# Design review: a minibinder against an LprI-like domain protein

The starting design was an 87-residue minibinder that laid two helices across a mostly helical face of its target, a lysozyme inhibitor LprI-like N-terminal domain-containing protein from Oxalobacteraceae.

Starting design: SSHLTAKEFLEIQKERRLELEDELGEKRLARVRERARRKAESGEISQEEAEREVREAEAKVKGQRRASERMYEQLYRLAEAEERAAQ

Target sequence, possibly one domain of the protein: MEKSEGVDPAMLDCTSAEYSRVDKRLNNAYKKLMGKLKAERKKELQEVQRLWLKFTDANCQFYYDPDGGTSARLSSNECSVTARILRAEELEMLTPDY

A model of the two together, with the target as the first chain:
Amino acid sequence: MEKSEGVDPAMLDCTSAEYSRVDKRLNNAYKKLMGKLKAERKKELQEVQRLWLKFTDANCQFYYDPDGGTSARLSSNECSVTARILRAEELEMLTPDY
Amino acid sequence: SSHLTAKEFLEIQKERRLELEDELGEKRLARVRERARRKAESGEISQEEAEREVREAEAKVKGQRRASERMYEQLYRLAEAEERAAQ
Repeated sequence: MEKSEGVDPAMLDCTSAEYSRVDKRLNNAYKKLMGKLKAERKKELQEVQRLWLKFTDANCQFYYDPDGGTSARLSSNECSVTARILRAEELEMLTPDY
Repeated sequence: SSHLTAKEFLEIQKERRLELEDELGEKRLARVRERARRKAESGEISQEEAEREVREAEAKVKGQRRASERMYEQLYRLAEAEERAAQ
């Protein structure tokens, strides 16, 4: 990592830990739902998830401004985290409880 | 917008995040309560087990909310330290 002015690396560590936690939750939710689906619906979900990820990454990158400093990084990270929280909840709610 | 300090931006993000988590938590608890009720009625689990499932879900929702609050408090303190260092 490039030389920092102190606060940015600590903030990045904090937000990276949260991102990892929510990404793990999303992957687990995806795997559980996949395990309940028939083959044709698995293919559909896989494609939906691929498109969701592509859209989400592009959308959240739009918030990132390399010249915008800490606020731009926080905004882009929050976009990525909250999108994953929402998506994980959606997949969890779709998953049958049997 | 582009005129917010990092601290002001974090307060807005915190408020939005907690609102989202509260909304999702409410929906989650409603689903857990309904599922636990059905399982107890069918005999799959006892009434006591159903109550435990609900209490565990309630604790998890509250714990996630507190964890988010703590993360934003840490970020806020880091933003304050950055502000002081820049003076």

Binder helix 1 ran from F9, against target S71, L74 and S75, to R35, beside target D97. Along the way, its R17 formed salt bridges with target E18 and E78, its L20 rested on target T82 and L86, and its R28 paired with target E89 and E92. Binder helix 2 used M71, L75 and L78 to cover the target helix from A10 to E18.

All structures and binding effects here were predicted by computation, and none was measured. Each step was made on the running best and compared with it.

## 1. R35N

R35N left predicted binding about the same, and the starting design remained the running best. The helix 1 arginine had leaned on target loop residue D97, which the shorter asparagine only grazed. That contact seemed to contribute little.

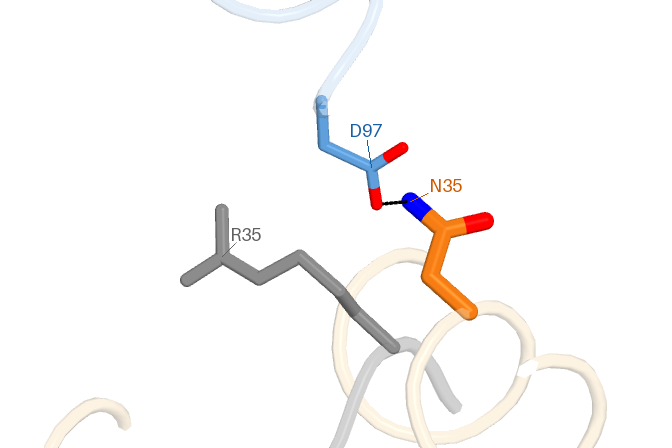
R35N beside target D97, with the old side chain in gray, the new one in orange and the target in blue. Throughout, dashed lines are the polar contacts of just the one model drawn; the text goes by what most predictions agree on, which may be fewer bonds.

## 2. R31P

With R31P, the modelled interface deteriorated, and the substitution was dropped. The arginine had lain against target M93 and hydrogen-bonded to its backbone. Proline hardly reached that residue, and the binder shifted. Proline also lacks the backbone NH that a helix needs, so distortion of helix 1 may have added to the cost.

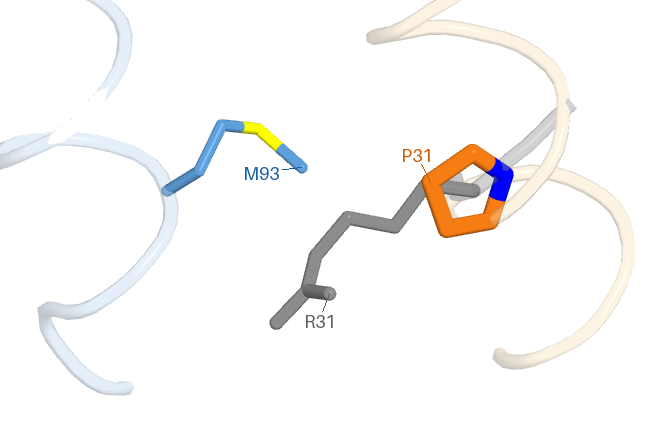
R31P near target M93, with the old binder superimposed on the new pose.

## 3. L78E

L78E made the design far less likely to bind, by the model, and was not kept. The helix 2 leucine had covered target A10 and M11, whereas the variant could not be placed reliably. A carboxylate near this nonpolar patch and the acidic target D8 may have been more than the starting interface could absorb.

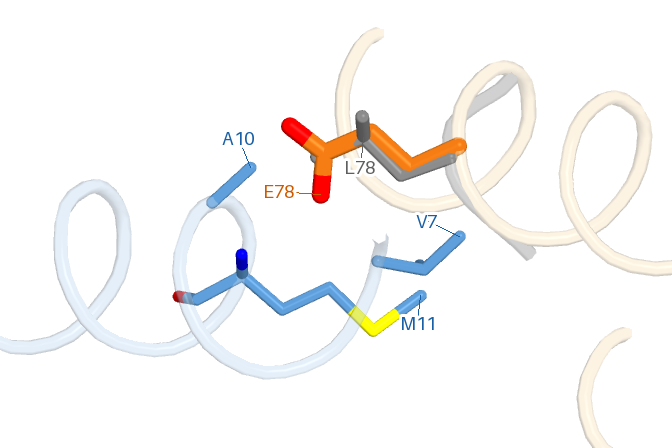
L78E overlaid on the earlier design's pose, with target V7, A10 and M11.

## 4. Q64D

The Q64D variant was predicted to bind more tightly and became the running best. The helix 2 glutamine had made no lasting contact, but aspartate formed salt bridges with target R21 and R25. Farther along the helix, binder S68 gained a hydrogen bond to target E18, and binder Q74 settled against target C14. Giving the target's arginines an acidic partner probably helped anchor helix 2.

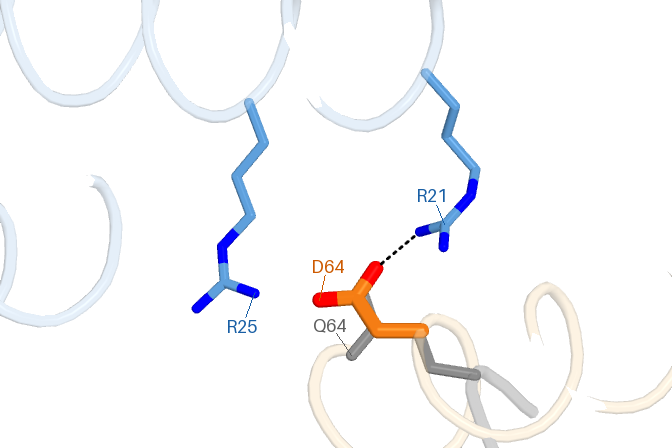
Q64D with target R21 and R25.

## 5. E82L

E82L underperformed by a wide margin in silico and was discarded. In the running best, this glutamate near the end of helix 2 touched target G6; with leucine, no dependable binding arrangement emerged. Removing the charge might have looked attractive, since it had initially sat near target D8. The contacts did not explain so large a loss.

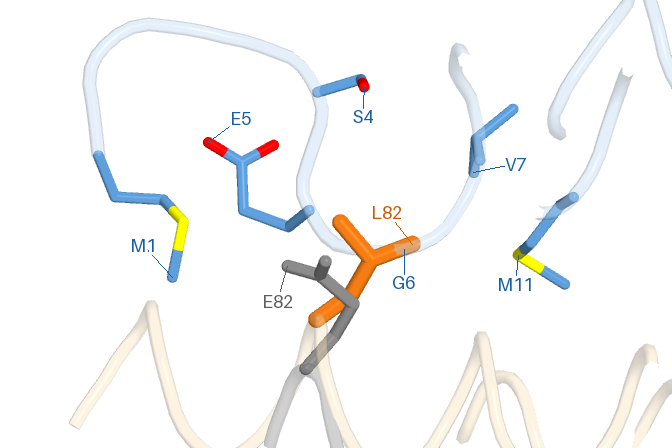
E82L placed on the earlier design's pose, with target M1, S4, E5, G6, V7 and M11.

## 6. M71Y

The modelled interface improved with M71Y, which was carried forward. The helix 2 methionine had contacted target C14 and E18, and tyrosine extended that coverage to target T15. Its broad ring plausibly fitted this helical surface better. Elsewhere, binder S68 lost its hydrogen bond to target E18, while an unfavorable approach of binder E21 to that same glutamate disappeared.

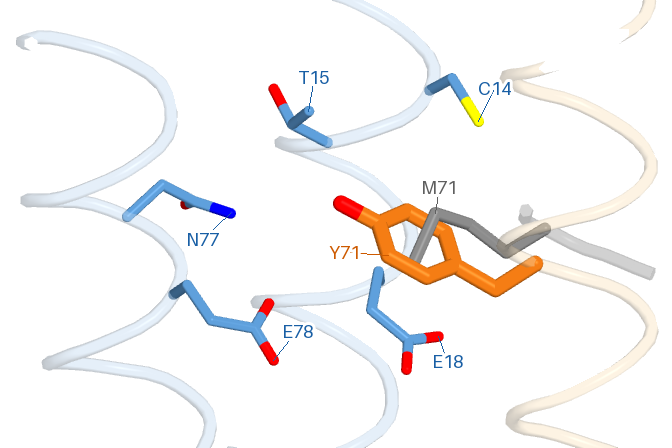
M71Y among target C14, T15, E18, N77 and E78.

## 7. A86S

A86S made no appreciable difference in silico and was not retained. Neither alanine nor serine engaged the target consistently from this position at the binder's C-terminal end, so the added hydroxyl had no evident partner.

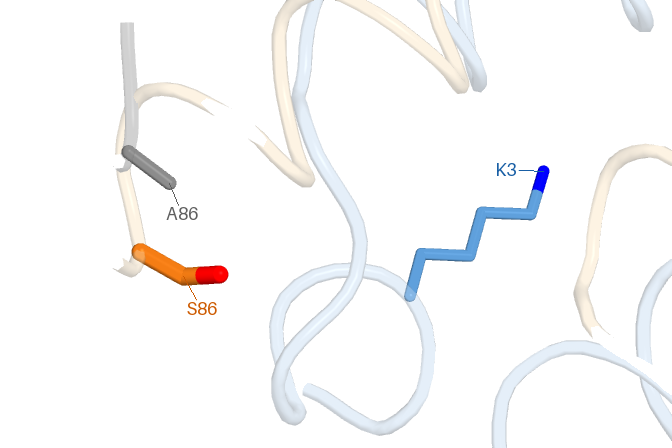
A86S shown with target K3.

## 8. A6L+Y72F

A6L+Y72F outperformed the running best in silico and replaced it. On helix 1, alanine had made no stable contact, while leucine reached target M11 and T70. On helix 2, the change to phenylalanine removed a hydrogen bond to target E78 and left only a glancing contact. The new hydrophobic packing may have outweighed that loss, but neither substitution was tested alone, so the credit belonged to the pair.

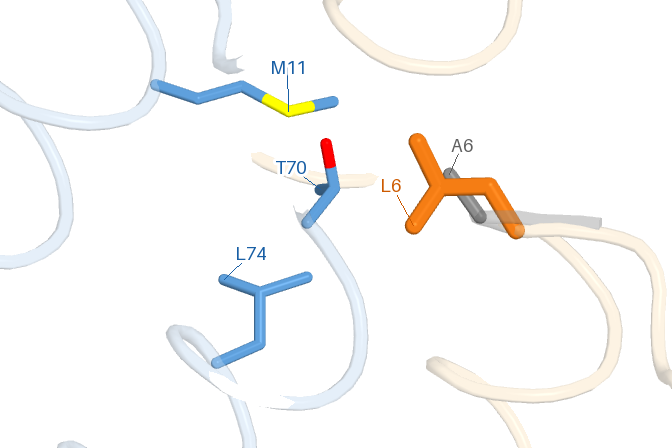
A6L with target M11, T70 and L74.

## 9. Q13Y+K60Y

By the model, Q13Y+K60Y was far less likely to bind, and both substitutions were dropped. Binder Q13 had rested against target E78, and binder K60 had formed a salt bridge with target E92 despite lying near the positive target R25. The variant had no reliable placement. Crowding by a bulky ring or loss of the salt bridge could have been responsible, and this step could not separate them.

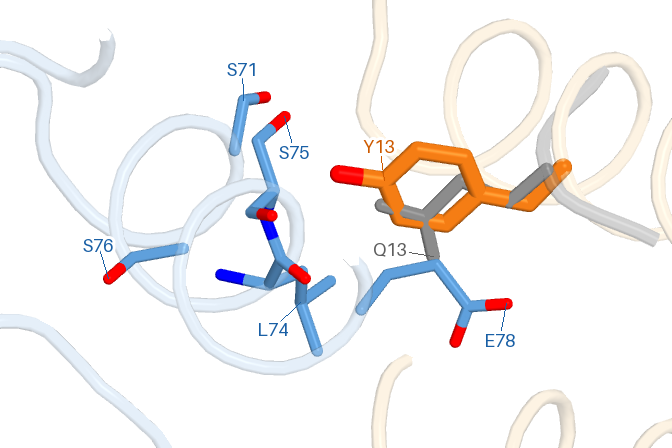
Q13Y overlaid on the earlier design's pose, with target S71, L74, S75, S76 and E78.

## 10. R17H+K60R

R17H+K60R was predicted to bind much more weakly and was set aside. Binder R17 had bridged target E18 and E78. Histidine hydrogen-bonded to target E78 and touched target T82 and I85, but, being shorter and mostly neutral, made neither salt bridge. Arginine at binder position 60 reproduced the lysine's contacts.

Meanwhile, binder L20 lost target L86, and binder D64 regained a salt bridge with target R21 that had lapsed since step 4. Lost charge pairing at position 17 was the likelier cause, although no variant isolated it.

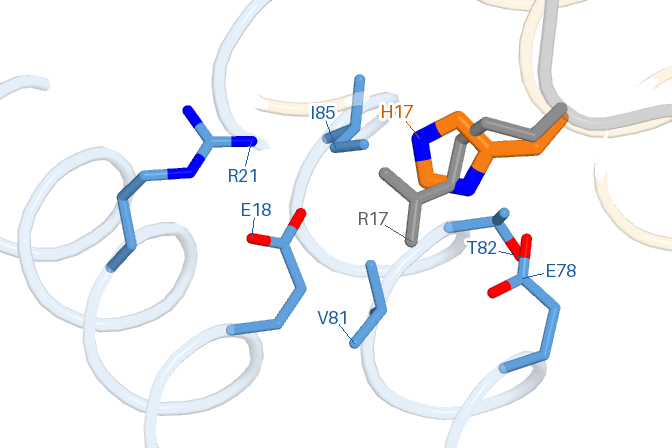
R17H among target E18, R21, E78, V81, T82 and I85.

## 11. D64E+L78E

D64E+L78E performed about as well in silico as the running best, which stayed in place. Binder D64 had paired with target R25, and the longer glutamate reached target R21 too. At binder position 78, glutamate kept contact with target A10, lost target M11 and came close to the like charge of target D8. Binder L75 picked up target M11, while binder E53 approached the acidic target D97.

L78E had been very damaging in step 3, so its cost depended on context. Either D64E compensated, or the substitutions accumulated since then had made the interface more tolerant.

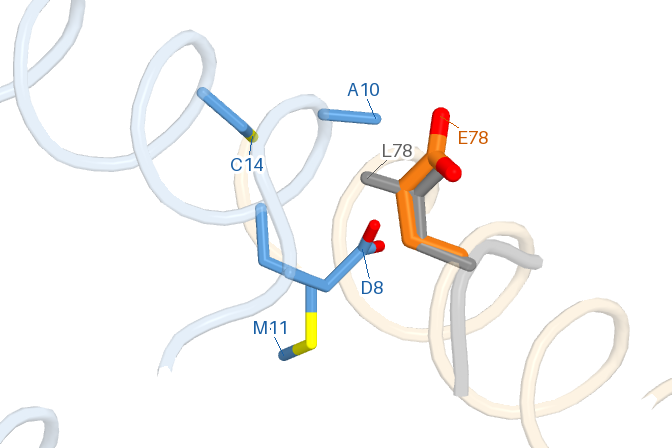
L78E with target D8, A10, M11 and C14.

## 12. L20M

The modelled interface deteriorated sharply with L20M, so leucine stayed. From the middle of helix 1, it had contacted target T82 and L86; methionine instead met target C79 and T82, with the binder in a different pose. Both side chains are hydrophobic and similar in size, which suggested that leucine's branched shape helped set the binder's position.

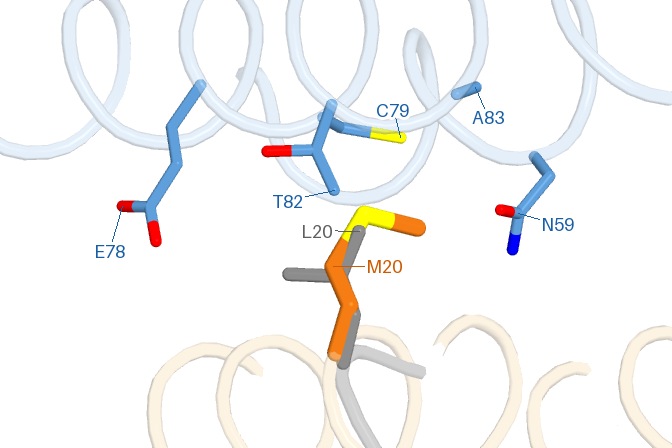
L20M with target N59, E78, C79, T82 and A83, the old binder superimposed on the new pose.

## 13. K39R

Predicted binding was essentially unchanged by K39R, and it was not adopted. Lysine and arginine each formed a salt bridge from helix 1 to target D97, so either positive side chain appeared to serve.

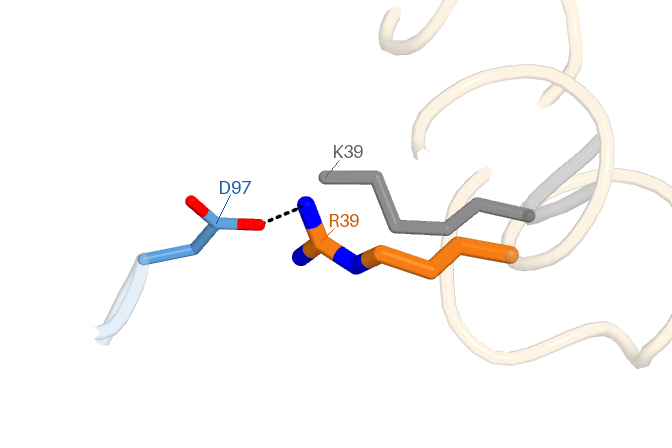
K39R beside target D97.

## 14. F9Q

F9Q was about as likely to bind as the running best, by the model, and was not carried forward. Phenylalanine had lain across target S71, L74 and S75. Glutamine gave up the leucine contact but hydrogen-bonded to both serines, an apparently even trade. Elsewhere, binder L75 gained target M11 and T15, and binder R31 lost its hydrogen bond to the backbone of target M93.

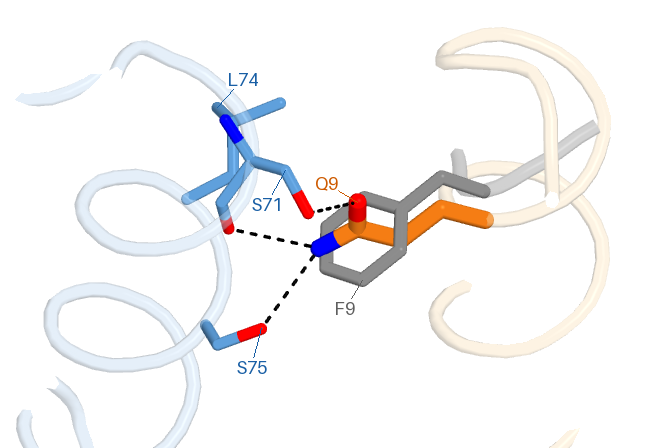
F9Q with target S71, L74 and S75.

## 15. L10Y

L10Y underperformed in silico and was rejected. The helix 1 leucine only brushed target L74 in the running best, and tyrosine made fuller contact. Farther away, however, binder R31 lost its hydrogen bond to target M93, and binder E53 drew near the like-charged target D97. The larger ring may have disturbed the overall fit, but each distant change also appeared in a neutral step, so the cause remained unclear.

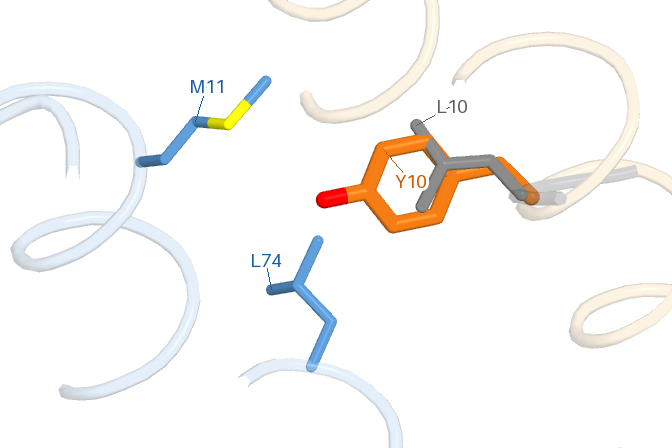
L10Y near target M11 and L74.

## 16. L20S

The L20S variant was predicted to bind more weakly, leaving the running best unchanged. Small, polar serine made no persistent contact where leucine had covered target T82 and L86. Binder A67 also parted from target R21, and binder R31 lost its bond to target M93. Together with L20M, this suggested that the site needed nonpolar bulk of a particular shape.

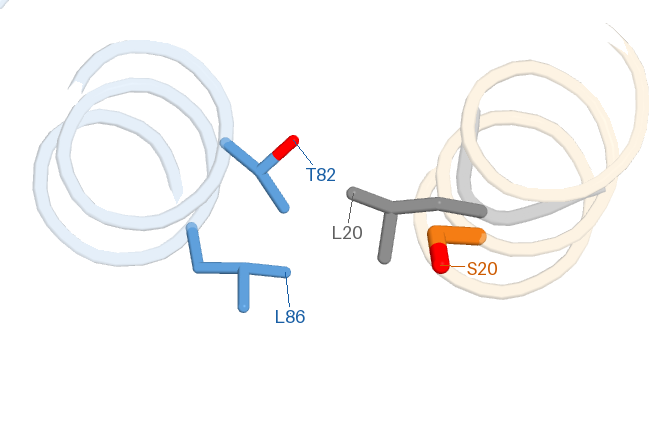
L20S with target T82 and L86.

## 17. F9R

With F9R, the modelled interface held about level, and phenylalanine was retained. Arginine touched and hydrogen-bonded to target S71 but gave up the ring's contacts with target L74 and S75. Binder L75 gained target M11 and T15, while binder L20 lost target L86. As with glutamine, hydrogen bonding seemed able to stand in for aromatic packing on this partly polar patch.

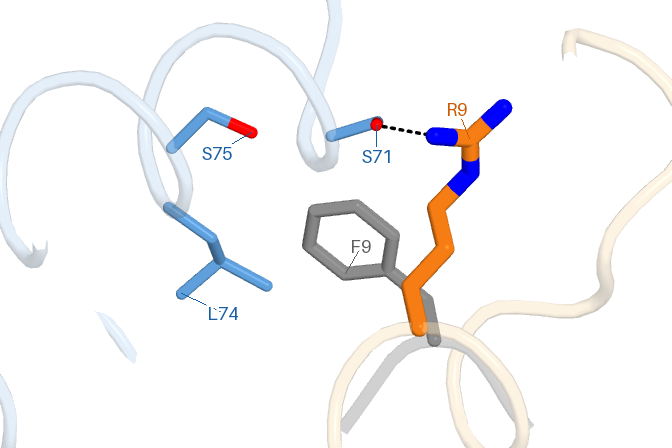
F9R with target S71, L74 and S75.

## 18. L75I

L75I had little effect on predicted binding and was not kept. The helix 2 leucine had contacted target C14, and isoleucine added target M11 and L74. Binder L6 and L10 also closed onto target L74. The contacts did not explain why this extra packing brought no benefit.

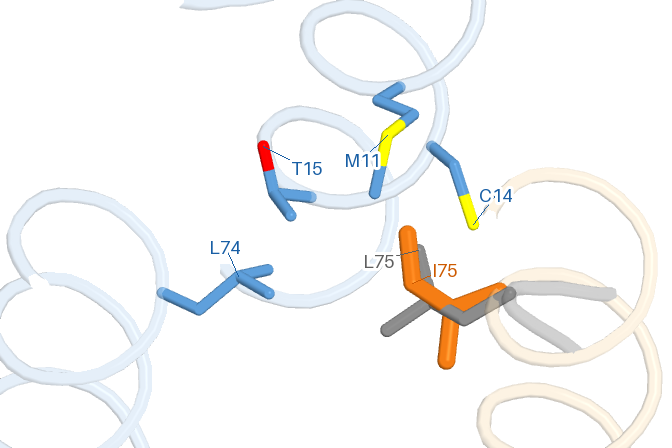
L75I among target M11, C14, T15 and L74.

## The final design

The overall best was the design from step 8, carrying A6L+Q64D+M71Y+Y72F. It far outperformed the starting design in silico, and its interface was predicted with confidence.

Final sequence: SSHLTLKEFLEIQKERRLELEDELGEKRLARVRERARRKAESGEISQEEAEREVREAEAKVKGDRRASERYFEQLYRLAEAEERAAQ

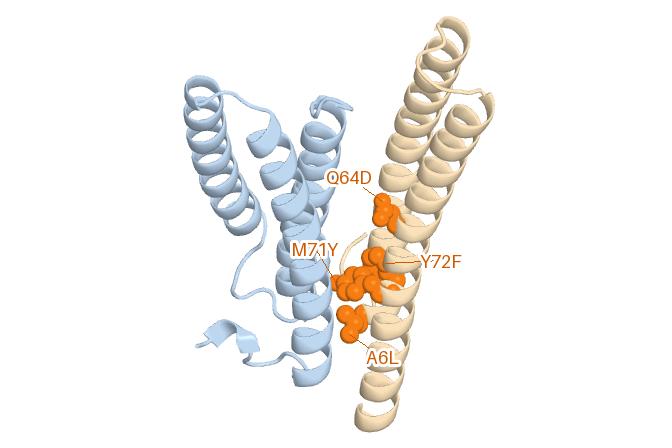
The whole final complex, with the target in pale blue, the binder in pale orange and the side chains that differ from the start as orange spheres.

## What this target wants from a binder

The predictions favored a binder that matched both the target's charges and its hydrophobic patches. On helix 1, that meant leucine at position 20 against target T82 and L86, and probably arginine at 17 between target E18 and E78. Binder R28, R35, K39 and K60 faced the acidic stretch of target E89, E92 and D97, although R35 was replaceable in the starting design and R28 was never varied. On helix 2, the predictions favored an acid at 64 facing target R21 and R25, and tyrosine at 71 across target C14, T15 and E18. Leucine at 6, against target M11 and T70, was favored in combination with phenylalanine at 72.

The model allowed latitude at binder position 9 (phenylalanine, glutamine or arginine), 39 (lysine or arginine), 75 (leucine or isoleucine) and 86 (alanine or serine). It disfavored proline at 31, methionine or serine at 20, tyrosine at 10, leucine in place of E82, and the pairs Q13Y+K60Y and R17H+K60R. Leucine remained the safer predicted choice at 78, over target A10 and M11, since glutamate was tolerated there only in a later design that also carried D64E.